# Mutating a minibinder against precorrin-8X methylmutase

The target was precorrin-8X methylmutase from Mycobacterium bovis, an enzyme of the vitamin B12 biosynthetic pathway. All structures and binding effects described here were inferred by computation rather than observed.

Target sequence: MLDYLRDAAEIYRRSFAVIRAEADLARFPADVARVVVRLIHTCGQVDVAEHVAYTDDVVARAGAALAAGAPVLCDSSMVAAGITTSRLPADNQIVSLVADPRATELAARRQTTRSAAGVELCAERLPGAVLAIGNAPTALFRLLELVDEGAPPPAAVLGGPVGFVGSAQAKEELIERPRGMSYLVVRGRRGGSAMAAAAVNAIASDRE

Starting minibinder, 63 residues: SSPYEEARRMVESPDFDPDEFRELFRKNYAYFEALDETIDDEDEEILRKIYSLFFKYGFNFFF

Folding the sequences together gives this model.
Amino acid sequence: MLDYLRDAAEIYRRSFAVIRAEADLARFPADVARVVVRLIHTCGQVDVAEHVAYTDDVVARAGAALAAGAPVLCDSSMVAAGITTSRLPADNQIVSLVADPRATELAARRQTTRSAAGVELCAERLPGAVLAIGNAPTALFRLLELVDEGAPPPAAVLGGPVGFVGSAQAKEELIERPRGMSYLVVRGRRGGSAMAAAAVNAIASDRE
Amino acid sequence: SSPYEEARRMVESPDFDPDEFRELFRKNYAYFEALDETIDDEDEEILRKIYSLFFKYGFNFFF
């Protein structure tokens, strides 16, 4: 008979304790460290802490936006599904940008992805919103283009896209030229919908 | 059948098996991560349900 933990709440609590014991969290402010703990829990890799890039104000800005009722604009439906609605402080709207019924046609007209089209379609909603990008490098690139073209930026950009093509490049462009935006992203090829959702969940409530 | 069609069948079944679903999603994670980009608009609602069940049963949670 195998001896292992069976209680979900106990497993969850022990996982966070192990992460805090093993990860180098001293490099982060306490509020950012809380986010990083949840990122590590999501991916199972303590070394992700070495690749987190962030602005000092991101947790404060994203948290204030959520407390004020800001929507969470997600590049994909997978990110949206990962957000724990009971953690949201103001019954905040969770929006899947790729799911906009206009996205397919706009993507064809722009010769781009549905995810990028979804970001363009939400440009008027960006001011004050929390933008969670976990899937598409093109969504992040489109945001940067829109801001360069004069769109008001969101309150914060969280997560970072995943993959071999464009992911690292889009995140480095944000990091090198933030355009006044606050962000927390995982550098390189790592990222993904689960990590973007984890960042939102960590900021939405300080409970683990 | 496609991983999407298998997942849809599981989600719509009264005999839903979380372990079978977890394995399907685990084996096809890159497929599911990318699917949102290419899925037909009419299937978005069921796709969101599939993702919701992934976060409930398939991702680092022991529900």
């Amino acid at each position: 008979m195998l001896d292992y933990l069976r209680d979900a709440a106990e497993i969850y609590r022990r996982s966070f304790a192990v992460i805090r014991a093993e990860a180098d969290l001293a490099r982060f402010p306490a509020d950012v460290a809380r986010v990083v703990v949840r990122l590590i829990h999501t991916c199972g890799q303590v070394d992700v802490a070495e690749h987190v890039a962030y602005t000092d104000d991101v947790v404060a800005r994203a948290g204030a936006a959520l407390a004020a009722g800001a929507p969470v604009l997600c590049d994909s439906s997978m990110v949206a599904a990962g957000i724990t609605t009971s953690r949201l402080p103001a019954d905040n709207q969770i929006v899947s940008l790729v799911a906009d019924p206009r996205a397919t046609e706009l993507a064809a007209r722009r010769q781009t992805t549905r995810s990028a089209a979804g970001v363009e379609l939400c440009a008027e909603r960006l001011p004050g919103a929390v933008l969670a990008i976990g899937n598409a490098p093109t969504a992040l690139f489109r945001l940067l283009e829109l801001v360069d073209e004069g769109a008001p930026p969101p309150a914060a950009v969280l997560g970072g896209p995943v993959g071999f093509v464009g992911s690292a490049q889009a995140k480095e462009e944000l990091i090198e030229r933030p355009r006044g935006m606050s962000y927390l992203v995982v550098r390189g090829r790592r990222g993904g919908s689960a990590m973007a959702a984890a960042a939102v969940n960590a900021i939405a409530s300080d409970r683990e | 059948s496609s991983p999407y069609e298998e997942a849809r069948r599981m989600v719509e079944s009264p005999d839903f098996d979380p372990d079978e679903f977890r394995e399907l999603f685990r084996k096809n994670y890159a497929y599911f991560e990318a699917l949102d980009e290419t899925i037909d608009d009419e299937d978005e609602e069921i796709l969101r349900k599939i993702y919701s069940l992934f976060f409930k049963y398939g991702f680092n949670f022991f529900f």

The site centred on target S76, S77 and M78, with target M78 surrounded by binder F25, Y29, Y51, F54 and F55. Acidic binder residues met a polar patch at target T104, R114 and S115, while the binder's C-terminal loop lay near target I11, T42 and A194.

Each mutant was built on and compared with the best design so far, called the reference. Residues belong to the binder unless labelled as the target's.

## 1. R48E

Of the starting design and the R48E mutant, the better predicted binder was the mutant. In helix 3, arginine had only grazed target S77 and S96, and glutamate likewise grazed target S77 and A99. These contacts did not explain the gain, although a negative charge may have suited the neighbourhood of target R114. R48E was carried forward.

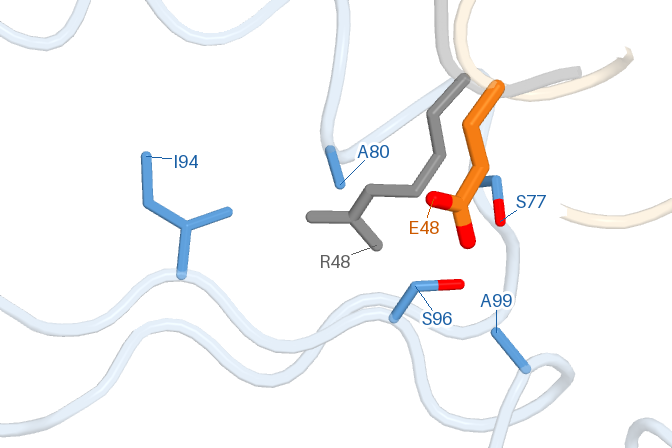
R48E near target S77, S96 and A99, with the old side chain gray, the new one orange and target residues blue. Dashes in these pictures mark polar contacts in a single prediction; a bond that most other predictions lack is treated as absent in the text.

## 2. D41S, Y51M and F55H

Predicted binding for the D41S, Y51M, F55H mutant was far weaker than for the reference. D41 had hydrogen-bonded to target T104 and formed a salt bridge with target R114, while both aromatic rings, also in helix 3, lay against target M78. The mutant could not be placed reliably. Losing both charge pairing and hydrophobic cover was a plausible cause, but no single mutation could be blamed.

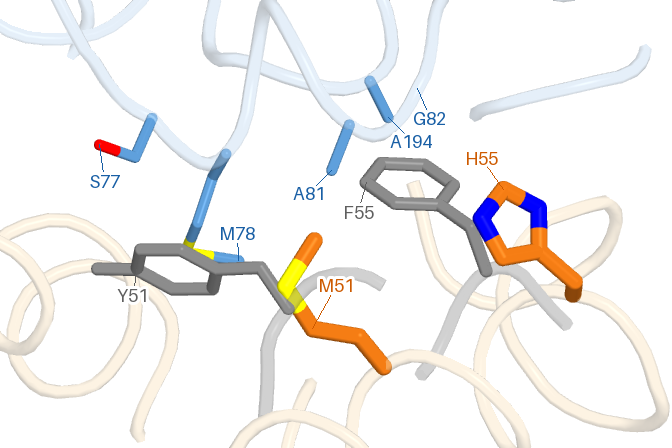
F55H and Y51M beside target S77, M78, A81, G82 and A194.

## 3. E37Y, E44M and Y51T

In the model, the E37Y, E44M, Y51T mutant seemed to bind far less strongly than the reference. E37, in helix 2, had hydrogen-bonded to target S115 and the backbone of target R114. E44 had engaged target S77, A99 and R114, and Y51 had covered target S77 and M78. No dependable arrangement emerged. Tyrosine may have fitted the polar patch poorly, and threonine lacked a ring's reach, but the effects were not separated.

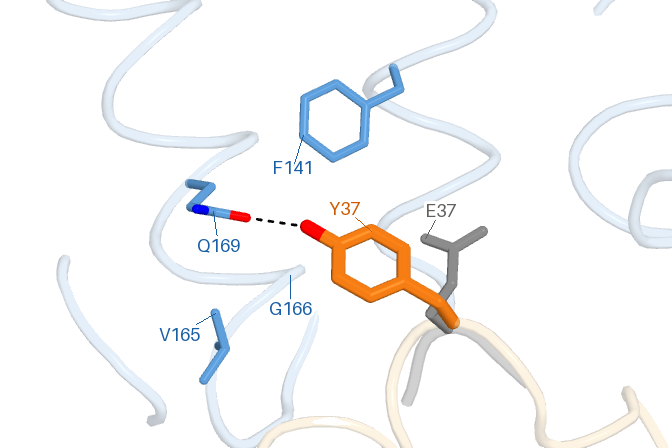
E37Y with target F141, V165, G166 and Q169, the old binder overlaid on the new pose.

## 4. F25I, D36L and Y51I

Introducing F25I, D36L and Y51I gave much looser predicted binding. Two rings touching target M78 became shorter, branched side chains, and leucine could not supply the hydrogen bond that D36, in helix 2, had made to the backbone of target S77. Any of these changes might have mattered, and the mutant's position on the target was uncertain.

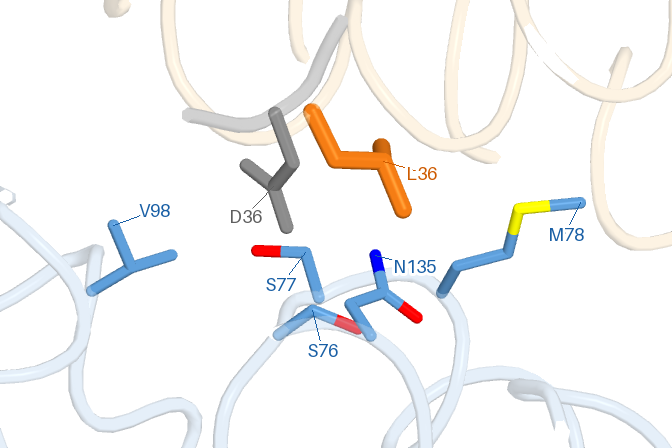
D36L among target S76, S77, M78, V98 and N135.

## 5. S52K

For the S52K mutant, predicted binding deteriorated. Serine in helix 3 had scarcely reached target A81, whereas lysine rested against it, and F63 gained backbone hydrogen bonds to target T42 and C43. However, E33 lost its packing against target M78, and E44 its hydrogen bond to target S77. The longer side chain may have shifted the interface unfavorably.

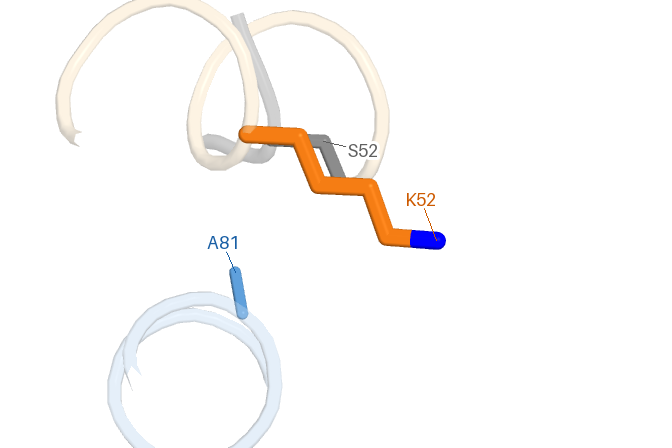
S52K next to target A81.

## 6. D36T

The D36T mutant was expected to bind less tightly than the reference. Threonine kept the main-chain hydrogen bond to target R114 and touched target S76, but lost aspartate's bond to the backbone of target S77. Nearby, E33 and E37 lost main-chain bonds to target N135 and R114, respectively. A hydroxyl on a branched side chain was apparently a poor substitute for the carboxylate.

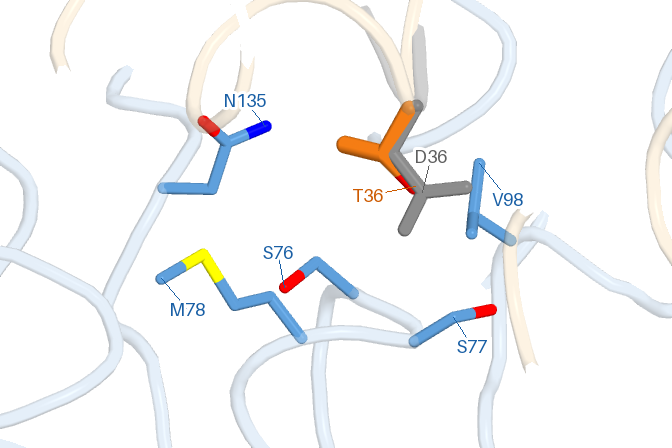
D36T among target S76, S77, M78, V98 and N135.

## 7. E44A, E48R and S52A

Between the reference and the E44A, E48R, S52A mutant, the better predicted binder was the reference. A44 gave up glutamate's contacts with target S77, A99 and R114, and D41 lost its links to target T104 and R114. R48 leaned on target S77, while A52 only brushed target A81. Undoing the favorable R48E probably contributed, though its share was not isolated.

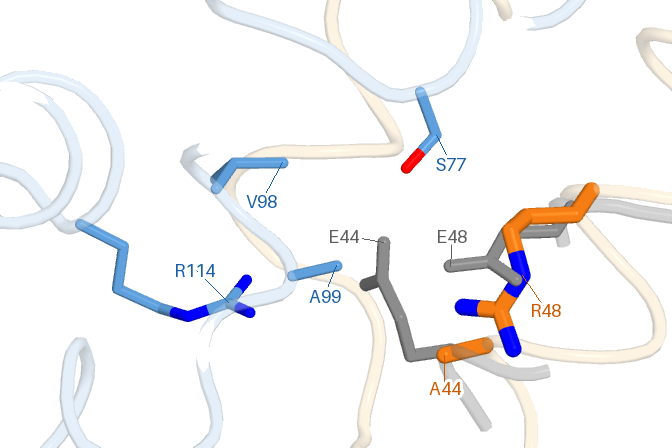
E44A and E48R with target S77, V98, A99 and R114.

## 8. A34K

Computed binding strength for the A34K mutant was lower than for the reference. Like alanine, this helix 2 lysine made only glancing contact with target N135, so it added a charge without finding a hydrogen-bond partner. Elsewhere, F59 left target T42 and A194, while F62 settled against target H41 and T42. These exchanges offered no clear explanation for the decline.

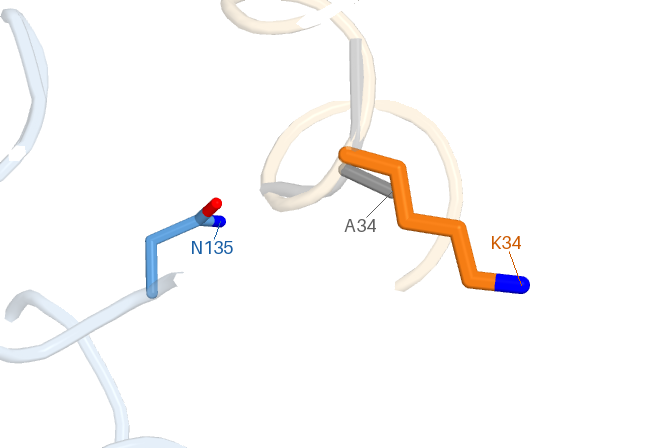
A34K next to target N135.

## 9. Y51M, F55V and F61L

The Y51M, F55V, F61L mutant appeared, by prediction, to bind far less strongly than the reference. F61 had hardly touched target H41, but Y51 had lain against target S77 and M78, and F55 had spanned target M78, A81, G82 and A194. No trustworthy pose was found. Losing both broad rings was the likelier cause, since methionine and valine offered no comparable flat surface.

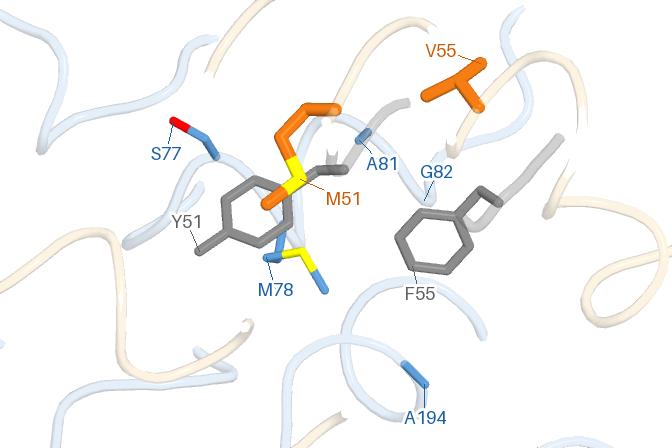
F55V and Y51M beside target S77, M78, A81, G82 and A194.

## 10. D36G

Introducing D36G led to much looser modelled binding. Glycine retained the main-chain bond to target R114 but had no side chain to engage target S77. E33 also lost its bond to target N135, and D41 its bond to target T104. Together with D36T, this suggested that aspartate anchored the region; glycine's flexibility may also have destabilized helix 2.

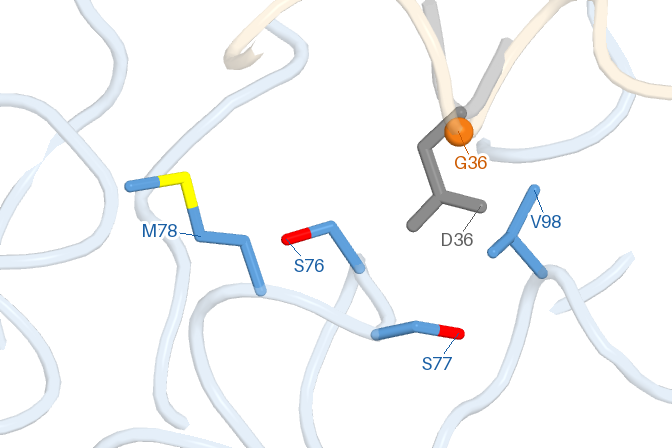
D36G among target S76, S77, M78 and V98.

## 11. F62W

For the F62W mutant, computed binding worsened. Phenylalanine in the terminal loop had skimmed target I11 and S15, whereas tryptophan pressed against target I11, Y12 and H41. Meanwhile F59 lost contact with target T42 and A194. The larger ring may have forced an awkward loop arrangement, but the contacts alone did not settle the cause.

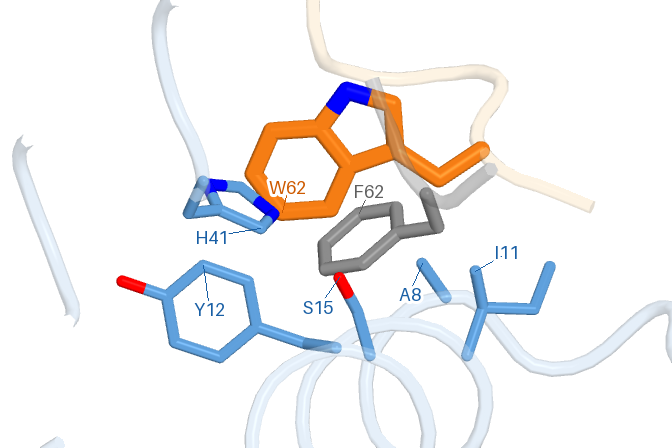
F62W near target I11, Y12, S15 and H41.

## 12. E44M

The E44M mutant was predicted to bind more tightly than the reference. Methionine kept the packing against target A99 while giving up a salt bridge with target R114 and a hydrogen bond to target S77. E48 took over bonding to that serine, and D36 gained contact with target V98. A flexible nonpolar side chain probably suited the surface at target A99, with E48 covering the polar role. E44M joined R48E in the reference.

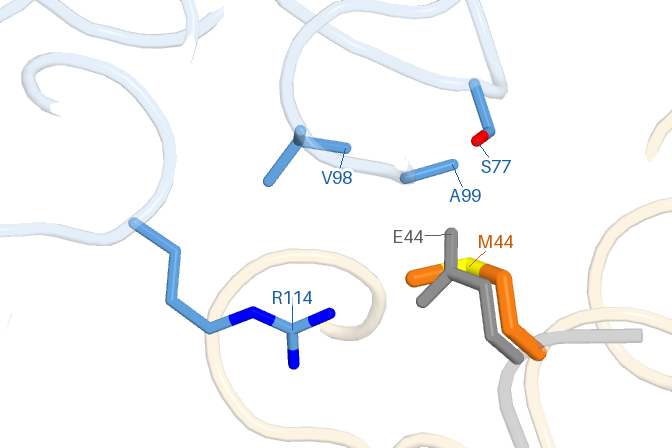
E44M with target S77, V98, A99 and R114.

## 13. F59N

Of the reference and the F59N mutant, neither was clearly the better predicted binder. Asparagine lost the loop's phenylalanine contacts with target T42 and A194, while F61 found target I11 and Y12 and E33 regained a hydrogen bond to target S193. These adjustments may have compensated. The reference was retained.

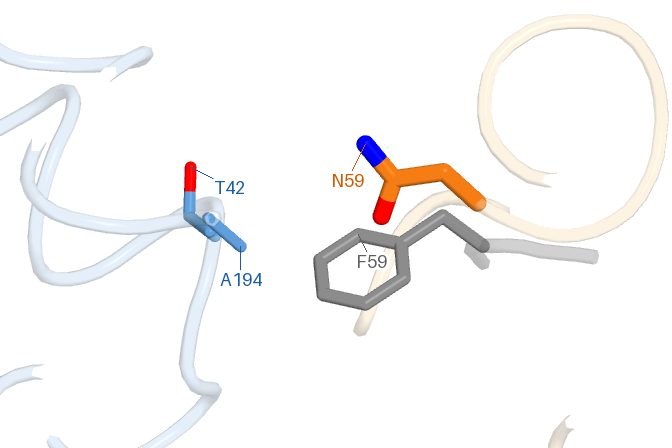
F59N near target T42 and A194.

## 14. T38Q, F62V and F63Y

Modelled binding strength for the T38Q, F62V, F63Y mutant was lower than for the reference. Position 38 stayed marginal to target R114. In this reference, F62 had packed against and made main-chain bonds to target Y12 and H41; valine merely brushed target S15. Position 63 traded packing against target Y12 for a main-chain bond to target H41. Losing the ring at 62 was one possible cause.

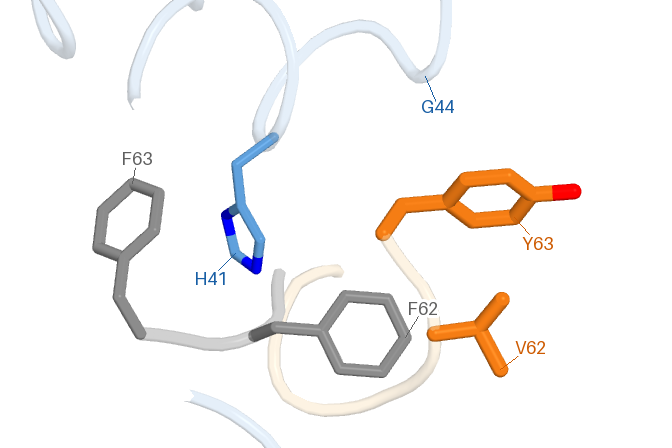
F63Y and F62V with target H41 and G44, the old binder overlaid on the new pose.

## 15. S2T, R8K and A34K

In the model, the S2T, R8K, A34K mutant seemed to bind about as strongly as the reference. Positions 2 and 8 had no lasting target contact before or after. This time K34 hydrogen-bonded to target N135 and the backbones of target N135 and V162, while E48 lost packing against target S77. The new bonds brought no evident net gain, and the mutant was not kept.

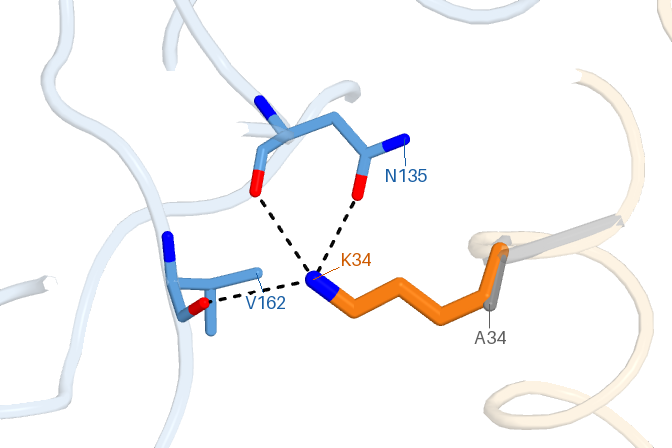
A34K beside target N135 and V162.

## 16. F59A

Introducing F59A left predicted binding about steady. Alanine, like asparagine, abandoned target T42 and A194, while E33, D36 and E37 gained hydrogen bonds elsewhere. Tolerance of two such different replacements suggested that this ring was dispensable. The reference stayed unchanged.

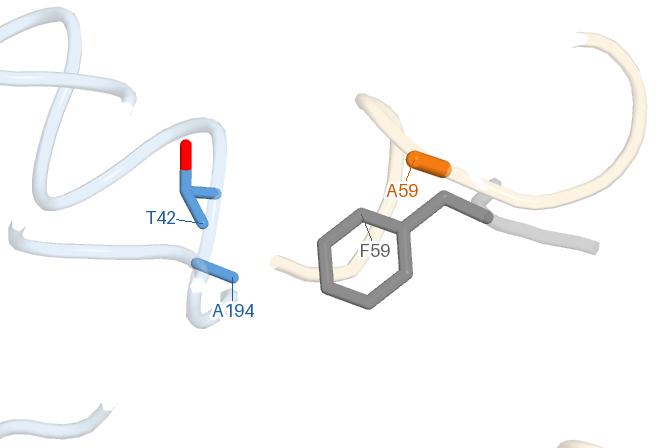
F59A near target T42 and A194.

## 17. Y4F, A34K and F59N

For the Y4F, A34K, F59N mutant, predicted binding improved slightly. Position 4, in helix 1, made no persistent contact either way, and N59 again released target T42 and A194. K34 bonded to target N135 and the backbones of target N135 and V162, a natural role for a long hydrogen-bond donor. That may have helped, but lysine's mixed earlier results prevented crediting it alone. All three mutations were carried forward.

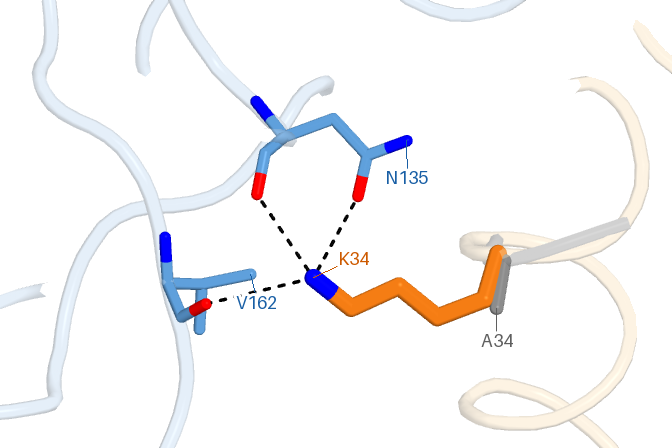
A34K with target N135 and V162.

## 18. E33R, K34A and F61E

The E33R, K34A, F61E mutant was expected to bind less tightly than the reference. R33 kept the contacts with target M78 and N135 and reached target V162, but lost glutamate's bond to the backbone of target S193. A34 surrendered lysine's hydrogen bonds, and E61 lost a faint contact with target H41. The missing helix 2 bonds offered a plausible explanation, without singling out one mutation.

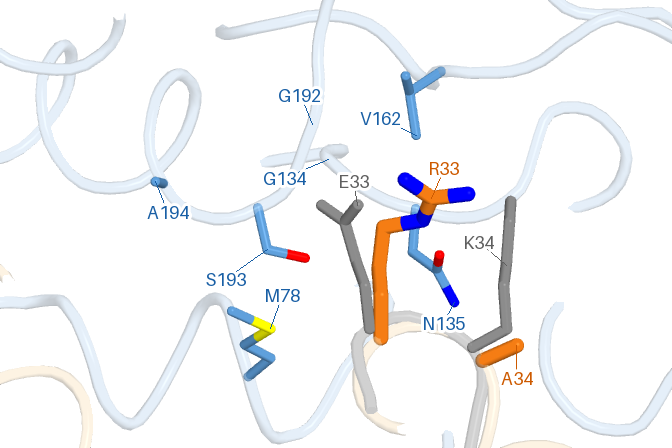
E33R and K34A among target M78, N135, V162 and S193.

## What the target wanted from a binder

The best design was mutant 17, carrying Y4F, A34K, E44M, R48E and F59N. It was predicted to bind far better than the starting design, with a confidently modelled interface.

Final sequence: SSPFEEARRMVESPDFDPDEFRELFRKNYAYFEKLDETIDDEDMEILEKIYSLFFKYGNNFFF

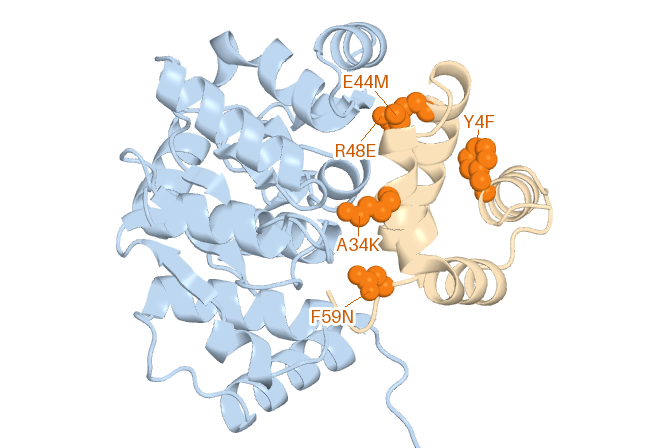
The final complex, with the target pale blue, the binder pale orange and side chains differing from the start as orange spheres.

The predictions favored an aromatic cluster around target M78, formed by F25, Y29, Y51, F54 and F55. Every mutant that replaced Y51 fared far worse, although each carried other mutations too.

They also favored acidic side chains with well-placed hydrogen-bond partners. The clearest case was D36 at the backbone of target S77. Support for E33 near target S193, E37 at target R114 and S115, and D41 at target T104 and R114 came only from combined mutations. Single mutations favored methionine at 44, against target A99, and glutamate at 48, beside target S77.

Lysine at 34 could reach target N135 and V162, but its value depended on context. Position 59 tolerated smaller residues, whereas phenylalanine remained the best option tried at 62. The predictions argued against stripping the aromatic cluster, replacing D36, or adding bulk through lysine at 52 or tryptophan at 62, even when that bulk created new contacts.